# A nanobody against a phage XkdN-like protein

The starting design was a nanobody that sat on a largely helical face of a phage XkdN-like protein from the Terrabacteria group, touching it with all three CDRs. Every structure and binding effect described here is a model prediction, with no experiment behind it. Numbering runs sequentially along each chain and follows no antibody scheme.

Target sequence: MNKEQQKRLTLADVVAKKQAREKDAKKTQELNIGSYDMYILVKKLDDELFSYLNEKYKDDEMGMINRIVYECVVDPKLKDEKTQETLGITCEPSQIINETVKAVFPSVKERGGIATEILNLSDLAKGGVSVVQHIKN

Starting nanobody: QVQLQESGGGLVQAGGSLRLSCAASGTNIITLNVGWYRQAPGKERELVAGITWRGRTNYADSVKSRFTISRDNAKNTVYLQMNSLKPEDTAVYYCAAPYIYETEMEYWGQGTQVTVSS

Modelled complex:
């Protein structure tokens, strides 16, 4: 693209981009889970959620991975109380996320792989800011 | 399929600087725990510096304050800035990257030679 024709951001551009991002955020991806020979649906991990989780789980690598799976698997509905009841989740509230995710995906490799694909689906690398240097033409 | 490509090695005088690059393809760099390793002739390969998928860094004692590992997510690349180089830094440098869920190195670059003359 021609960077010398870069435009100033307008409100119309902001609105259009916001609408596009909202549509994109609802996009799901099918992931094949080999142990089941079935697929699940996952969604993108939003960058503010990633930043929050990165701090919350700063000393808990597997907890971070499990939380990404819990937040981003759309189907099956891991957060649904009926799902957790059916899986027999009878632990302290602080353990519900880990125990639910481990009950559905007992393999560390599976949970890591799901988190990896969620991260690949997510647009976490964008967002550079720099000074426009017109005078140095 | 994940591939890693090192570049930036060469011959430099003691006290000089080099920047190594490890470019990843086939996956987003944030899915990898990237480490720089080095191996001098007749010695075991040793970790020099690492950056986790979450952006946390670690360094071998022998290179602390002289080397800096960093990541540019937009370029899918990890860098090793090596300052105040010493002859004992002479080695083949490798980048290696397990997935975030694995403990063994699954992907290795071909290595890049760094030679520091006195």
């Amino acid at each position: 693209m021609n960077k010398e024709q870069q435009k100033r951001l307008t409100l119309a551009d902001v609105v259009a981009k916001k609408q596009a991002r909202e549509k994109d955020a609802k996009k799901t991806q099918e992931l094949n889970i080999g142990s089941y020979d079935m697929y699940i649906l996952v969604k993108k991990l939003d960058d503010e959620l990633f930043s929050y989780l990165n701090e919350k789980y700063k000393d808990d690598e597997m907890g971070m991975i499990n939380r990404i799976v819990y937040e981003c698997v759309v189907d099956p509905k891991l957060k649904d109380e009926k799902t957790q009841e059916t899986l027999g989740i009878t632990c302290e509230p602080s353990q519900i996320i880990n125990e639910t995710v481990k009950a559905v995906f007992p393999s560390v490799k599976e949970r890591g792989g799901i988190a990896t694909e969620i991260l690949n689906l997510s647009d976490l690398a964008k967002g550079g800011v720099s000074v426009v240097q017109h005078i140095k033409n | 399929q994940v591939q890693l490509q090192e570049s930036g090695g060469g011959l430099v005088q003691a006290g000089g600087s080099l920047r190594l690059s490890c470019a990843a393809s086939g996956t987003n760099i944030i899915t990898l725990n990237v480490g720089w390793y080095r191996q001098a002739p007749g010695k075991e390969r040793e970790l020099v510096a690492g950056i986790t998928w979450r952006g946390r860094t670690n360094y071998a004692d022998s290179v602390k304050s002289r080397f800096t590992i960093s990541r540019d997510n937009a370029k899918n690349t990890v860098y090793l800035q090596m300052n105040s180089l010493k002859p004992e830094d002479t080695a083949v440098y490798y980048c290696a990257a397990p997935y975030i869920y694995e403990t063994e190195m699954e992907y290795w670059g071909q290595g890049t030679q760094v030679t520091v003359s006195s």

CDR1 lay against target T116, L119, N120 and L124. In CDR2, W53 rested on target F50, E61, M64, I68 and L119, while R54 engaged the stretch from target N54 to M64. CDR3 covered target I65 and the helix from K109 to T116. Each variant was compared with the parent sequence, meaning the best design up to that point.

## The rim of CDR2 and the CDR3 patch

R56W replaced a CDR2 arginine that hydrogen-bonded to the backbone of target N54 and leaned on target K58. It was predicted to be strongly deleterious. The variant could not be placed reliably on the target, leaving no new contacts to explain the loss.

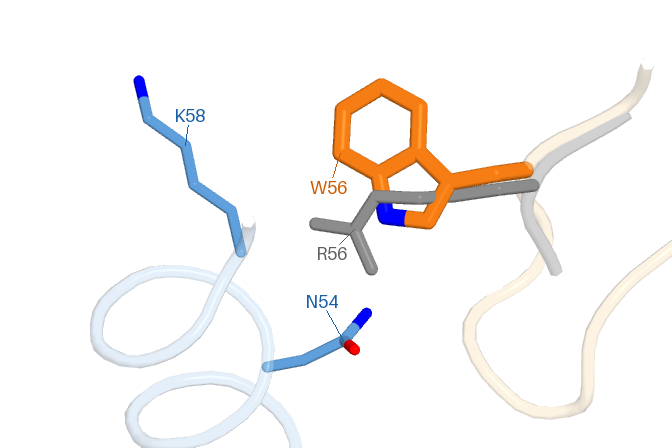
R56W overlaid on the parent's pose near target N54 and K58, with the old side chain gray, the new one orange and target residues blue. Dashes in these pictures mark polar contacts in a single prediction; a bond that most other predictions lack is treated as absent in the text.

Y101H changed the CDR3 tyrosine lying on target K109, G112 and G113. This was expected to hurt badly, and no dependable pose emerged. Glycines leave a helix surface open to a broad ring, which the smaller, more polar histidine may have covered poorly.

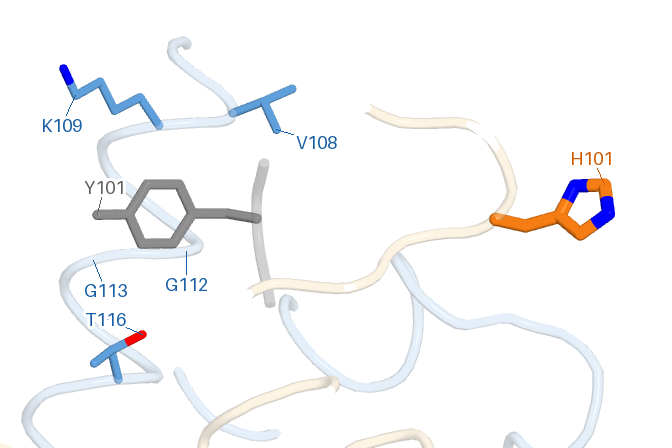
Y101H overlaid on the parent's pose near target K109, G112 and G113.

T27V+I100K altered a CDR1 threonine hydrogen-bonded to target N120 and a CDR3 isoleucine touching target I65. The pair was predicted to be highly damaging, with the binding mode left uncertain. Losing a hydroxyl or putting a charge on a hydrophobic patch could each have been responsible.

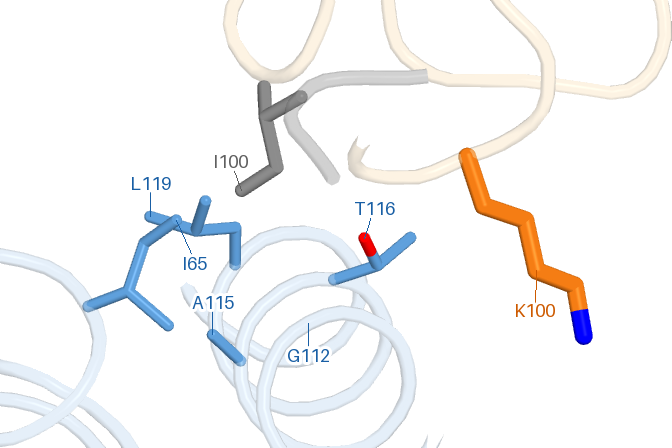
I100K overlaid on the parent's pose near target I65, A115 and L119.

## CDR2 and the surface around target E61

R54G+Y99E removed a tyrosine resting on target T116 and a richly connected arginine. Binder R54 formed a salt bridge with target E61, hydrogen-bonded to target N54 and the backbone of Y57, and packed against target N54 and M64. The variant was predicted to bind far more weakly and had no well-defined pose. Losing the arginine's network was the likelier cause, although Y99E was never tested separately.

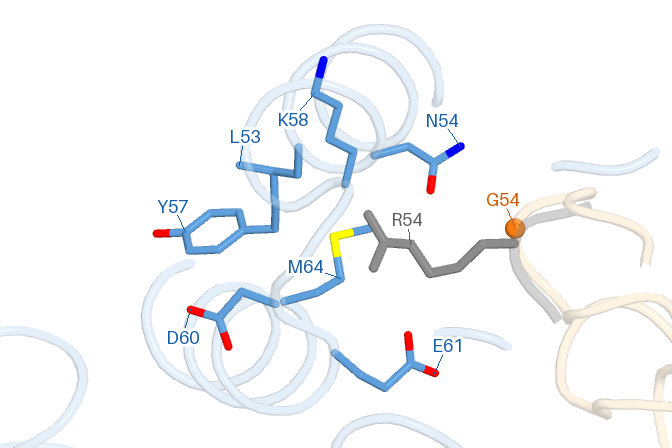
R54G overlaid on the parent's pose near target N54, Y57, E61 and M64.

N28I+R54L+Y101D changed that arginine, the tyrosine over the target's glycines, and a CDR1 asparagine whose backbone bonded to target N120. The combination was predicted to be severely deleterious, and its placement was unreliable. Leucine cannot form a salt bridge and aspartate offers no ring, so several losses may have added up.

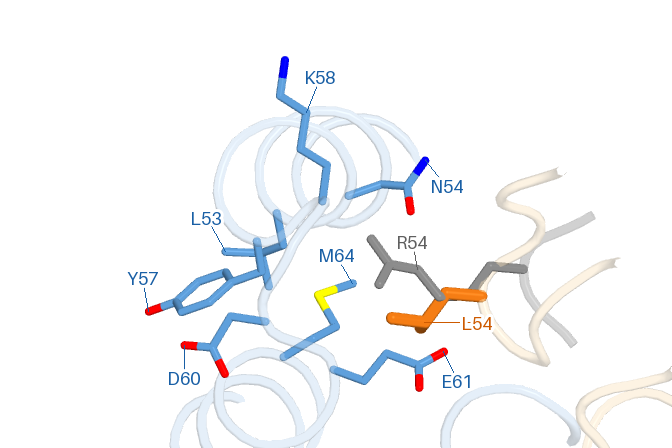
R54L near target N54, E61 and M64.

T27V+R54D+R56G replaced the threonine bonded to target N120 and both CDR2 arginines around target N54. It was expected to hurt greatly, and no convincing complex formed in the model. Besides removing hydrogen-bond donors, it may have set a repelling negative charge near target E61.

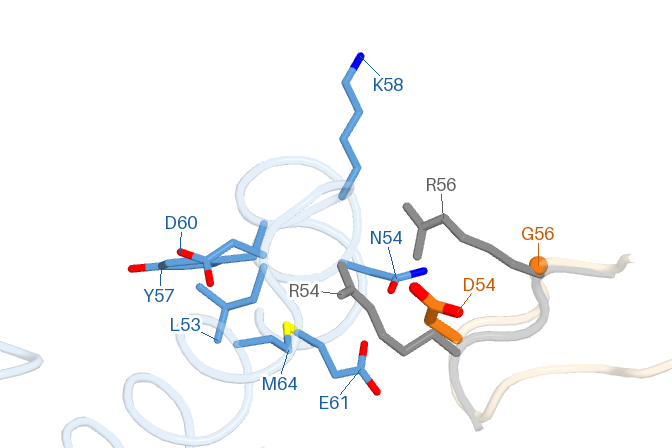
R54D and R56G overlaid on the parent's pose near target N54, K58, D60 and E61.

R54Y+Y101G exchanged the salt-bridging arginine and the ring on target K109, G112 and G113. Predicted binding was much weaker, with no trustworthy pose. Two separate footholds were probably compromised together.

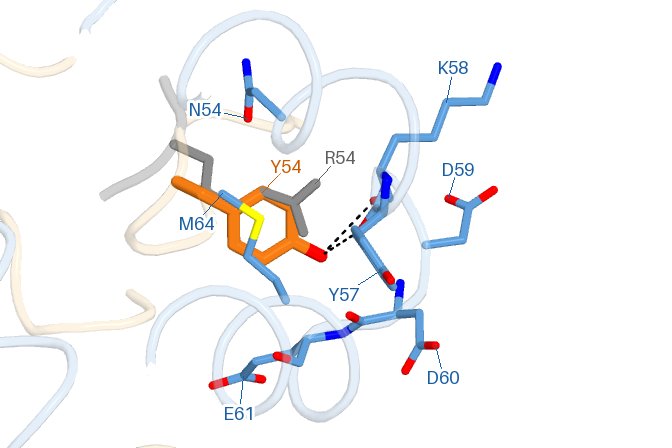
R54Y near target N54, Y57 and E61.

## The three loops around target L119 and N120

N28H+R56W+I100F changed the asparagine backbone-bonded to target N120, the arginine beside target N54 and K58, and the isoleucine on target I65. The set was predicted to be beneficial and became the parent sequence. Binder H28 kept the backbone bond, W56 only grazed target N54 and K58, and F100 reached target A115, T116 and L119 as well as I65. Fuller coverage of this mostly hydrophobic patch was a plausible source of the gain, though F100 was not isolated. R56W had been damaging alone, so its effect seemed to depend on its companions.

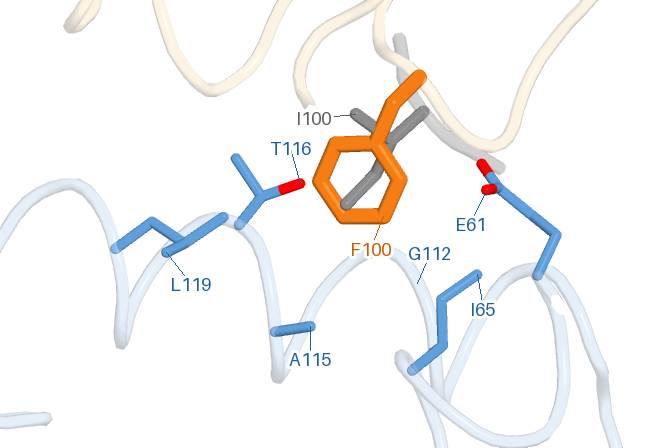
I100F near target I65, A115, T116 and L119.

H28R+Y101W replaced the histidine backbone-bonded to target N120 and the tyrosine on target K109, G112 and G113. This variant was predicted to bind more tightly, and both replacements were carried forward. Binder R28 retained the backbone bond and added packing against target N120. W101 lay on target K109 and G112, gave up G113, and hydrogen-bonded to T116 and the G112 backbone. An indole, offering both a broad face and a donor, appeared to suit this helix, but either replacement could have contributed.

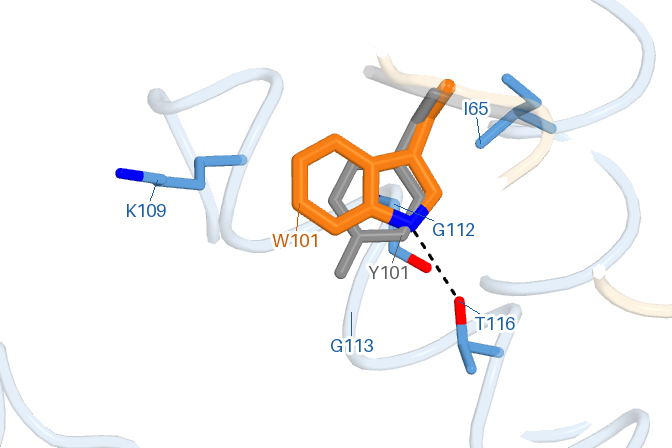
Y101W near target K109, G112 and T116.

## CDR1 and CDR2

T27N+R54Y altered the hydrogen bond donor or acceptor facing target N120 and the arginine paired with target E61. The result was predicted to be very damaging, and the pose became uncertain. The added CDR3 contacts apparently could not offset these changes.

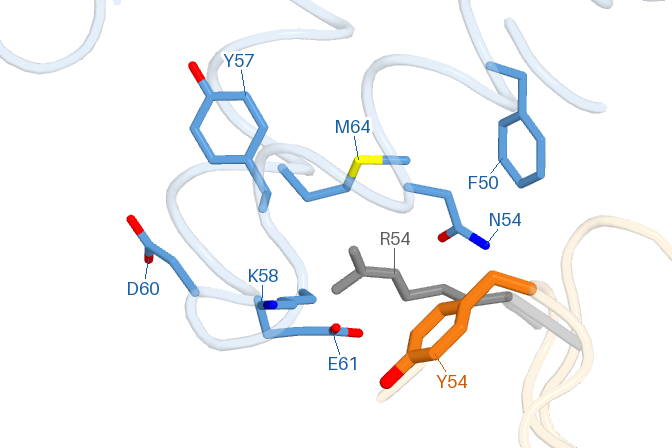
R54Y overlaid on the parent's pose near target N54, E61 and M64.

R28N+W53F+R54L changed the arginine on target N120, the arginine paired with E61, and the tryptophan that packed among target F50, M64, I68 and L119 and bonded to E61. It was expected to hurt severely and yielded no credible pose. Phenylalanine lacks tryptophan's size and donor, but the simultaneous loss of R54 obscured whether that mattered.

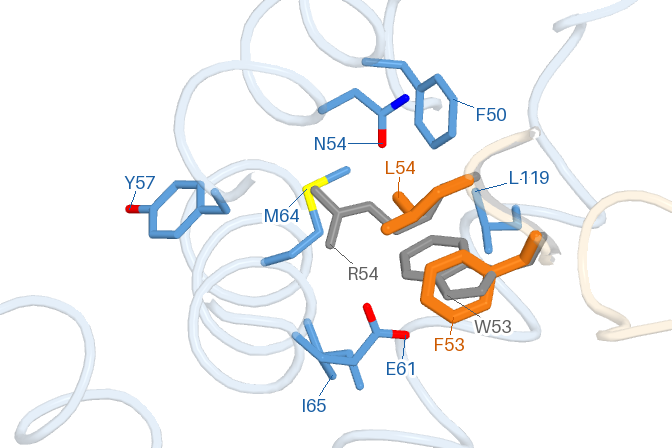
W53F and R54L overlaid on the parent's pose near target F50, E61, M64 and L119.

W56R restored the original residue where tryptophan rested on target K58. The reversion was predicted to be deleterious, though less drastically than the earlier setbacks. The arginine still touched target K58 and also bonded to its backbone, so the contacts did not explain the decline. Tryptophan was favored in this background despite being disfavored in the starting one.

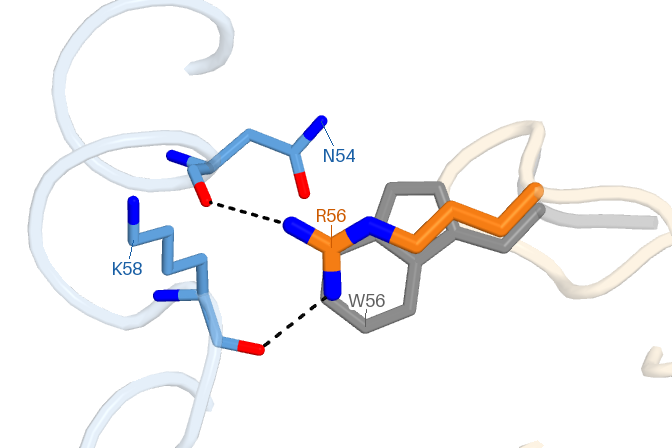
W56R near target N54 and K58.

T31R enlarged a CDR1 residue tucked against target T116 and L119. It was predicted to be strongly deleterious, leaving the binder without a reliable placement. A long, charged side chain probably could not fit this close contact.

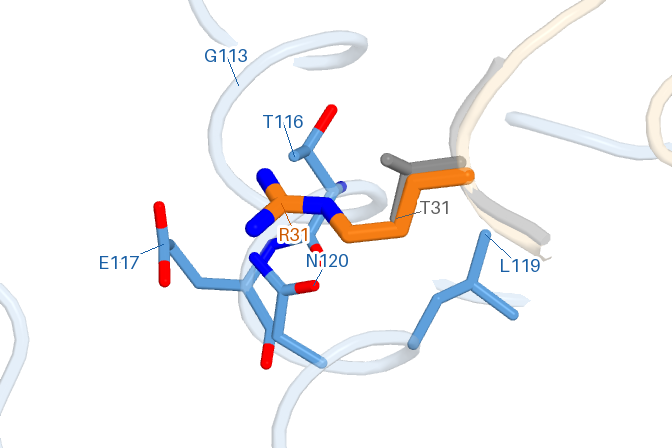
T31R overlaid on the parent's pose near target T116, L119 and N120.

## CDR3 and the center of the interface

P98K replaced a CDR3 proline that made no persistent contact with the target. It was predicted to be advantageous and joined the parent sequence. The lysine made no lasting contact either, so the contacts offered no explanation. Removing proline's backbone constraint may have helped the loop present F100 and W101.

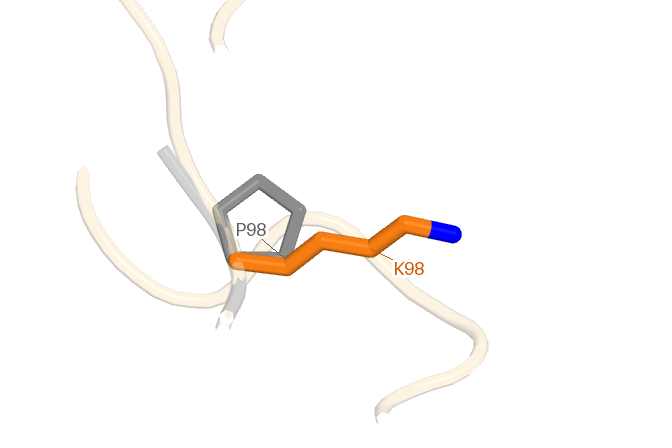
P98K, with no target residue close enough to be drawn.

R54V changed only the arginine that engaged target N54, Y57, E61 and M64. The variant was predicted to bind much more weakly. Valine kept just a contact with target N54, and packing was also lost between binder I30 and target F50, binder W53 and target E61, and binder F100 and target T116. This single replacement suggested that the arginine steadied all three loops on the target, consistent with every earlier loss of R54.

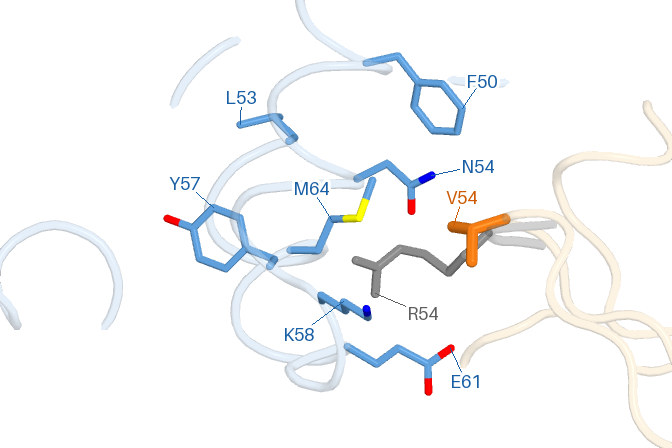
R54V near target N54, Y57, E61 and M64.

Y99P+F100P+W101Y rewrote the aromatic run covering target I65, K109, G112, A115, T116 and L119. It was predicted to be highly damaging. Binder P99 had no stable contact, P100 touched only target E61, and Y101 stayed on target K109 and G112 without the indole's hydrogen bonds. Consecutive prolines probably reshaped the loop as well as uncovering the hydrophobic patch.

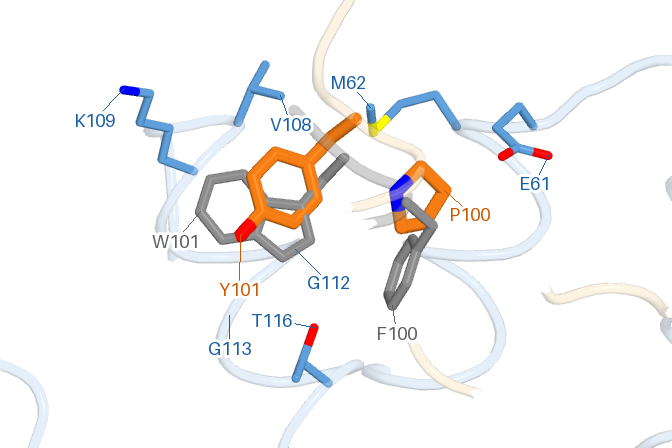
F100P and W101Y near target E61, K109, G112 and T116.

T27E+F100Y changed the threonine bonded to target N120 and the ring on target I65, A115, T116 and L119. The pair was expected to hurt substantially. Binder E27 still bonded to target N120, while Y100 kept I65 and bonded to the G112 backbone but left the other three residues. Binder R28 traded its own backbone bond for bonds to the backbones of target N120 and S122, W101 shifted from target K109 toward G113, and I30 lost target F50. The tyrosine hydroxyl may have drawn the ring off its patch, although T27E could also have contributed.

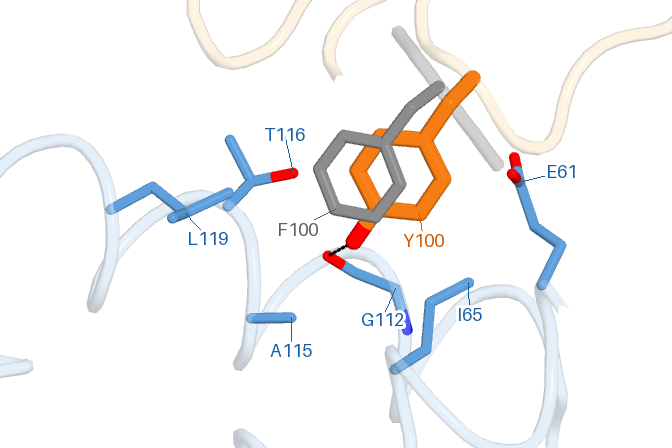
F100Y near target I65, G112, A115, T116 and L119.

## What this target wants from a binder

The best design was the P98K variant, carrying N28R+R56W+P98K+I100F+Y101W relative to the start. It was predicted to bind far more tightly than the starting nanobody, with a confidently modelled interface.

Final nanobody: QVQLQESGGGLVQAGGSLRLSCAASGTRIITLNVGWYRQAPGKERELVAGITWRGWTNYADSVKSRFTISRDNAKNTVYLQMNSLKPEDTAVYYCAAKYFWETEMEYWGQGTQVTVSS

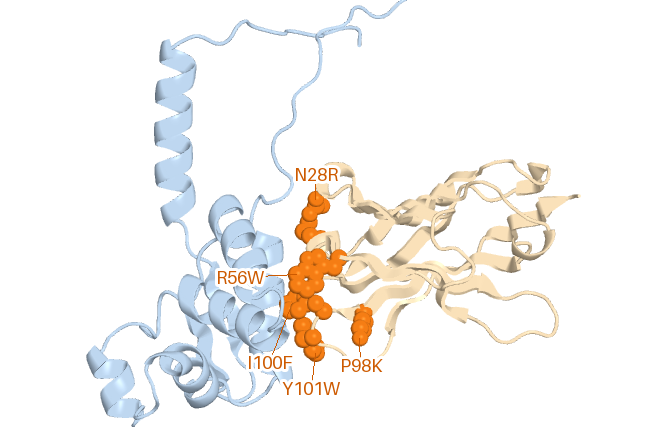
The final complex, with the target pale blue, the binder pale orange and side chains that differ from the start shown as orange spheres.

The predictions most clearly favored arginine at binder position 54, pairing with target E61 and bonding to target N54 and Y57. Beside it, W53 covered the hydrophobic center. In CDR3 they favored a nonpolar ring at 100 over target I65, A115 and L119, and tryptophan at 101 against the glycine-bearing helix, though both arrived with other replacements. In CDR1, a small residue at 31 suited target T116 and L119, while T27 and R28 held target N120. Lysine was preferred to proline at 98, and tryptophan to arginine at 56 only once other positions had changed.

The models disfavored every replacement of R54 tried, arginine at 31, histidine at 101, and variants with charge, a hydroxyl or proline at 100. An added hydrogen bond was no guarantee of better predicted binding, particularly when hydrophobic packing was lost with it.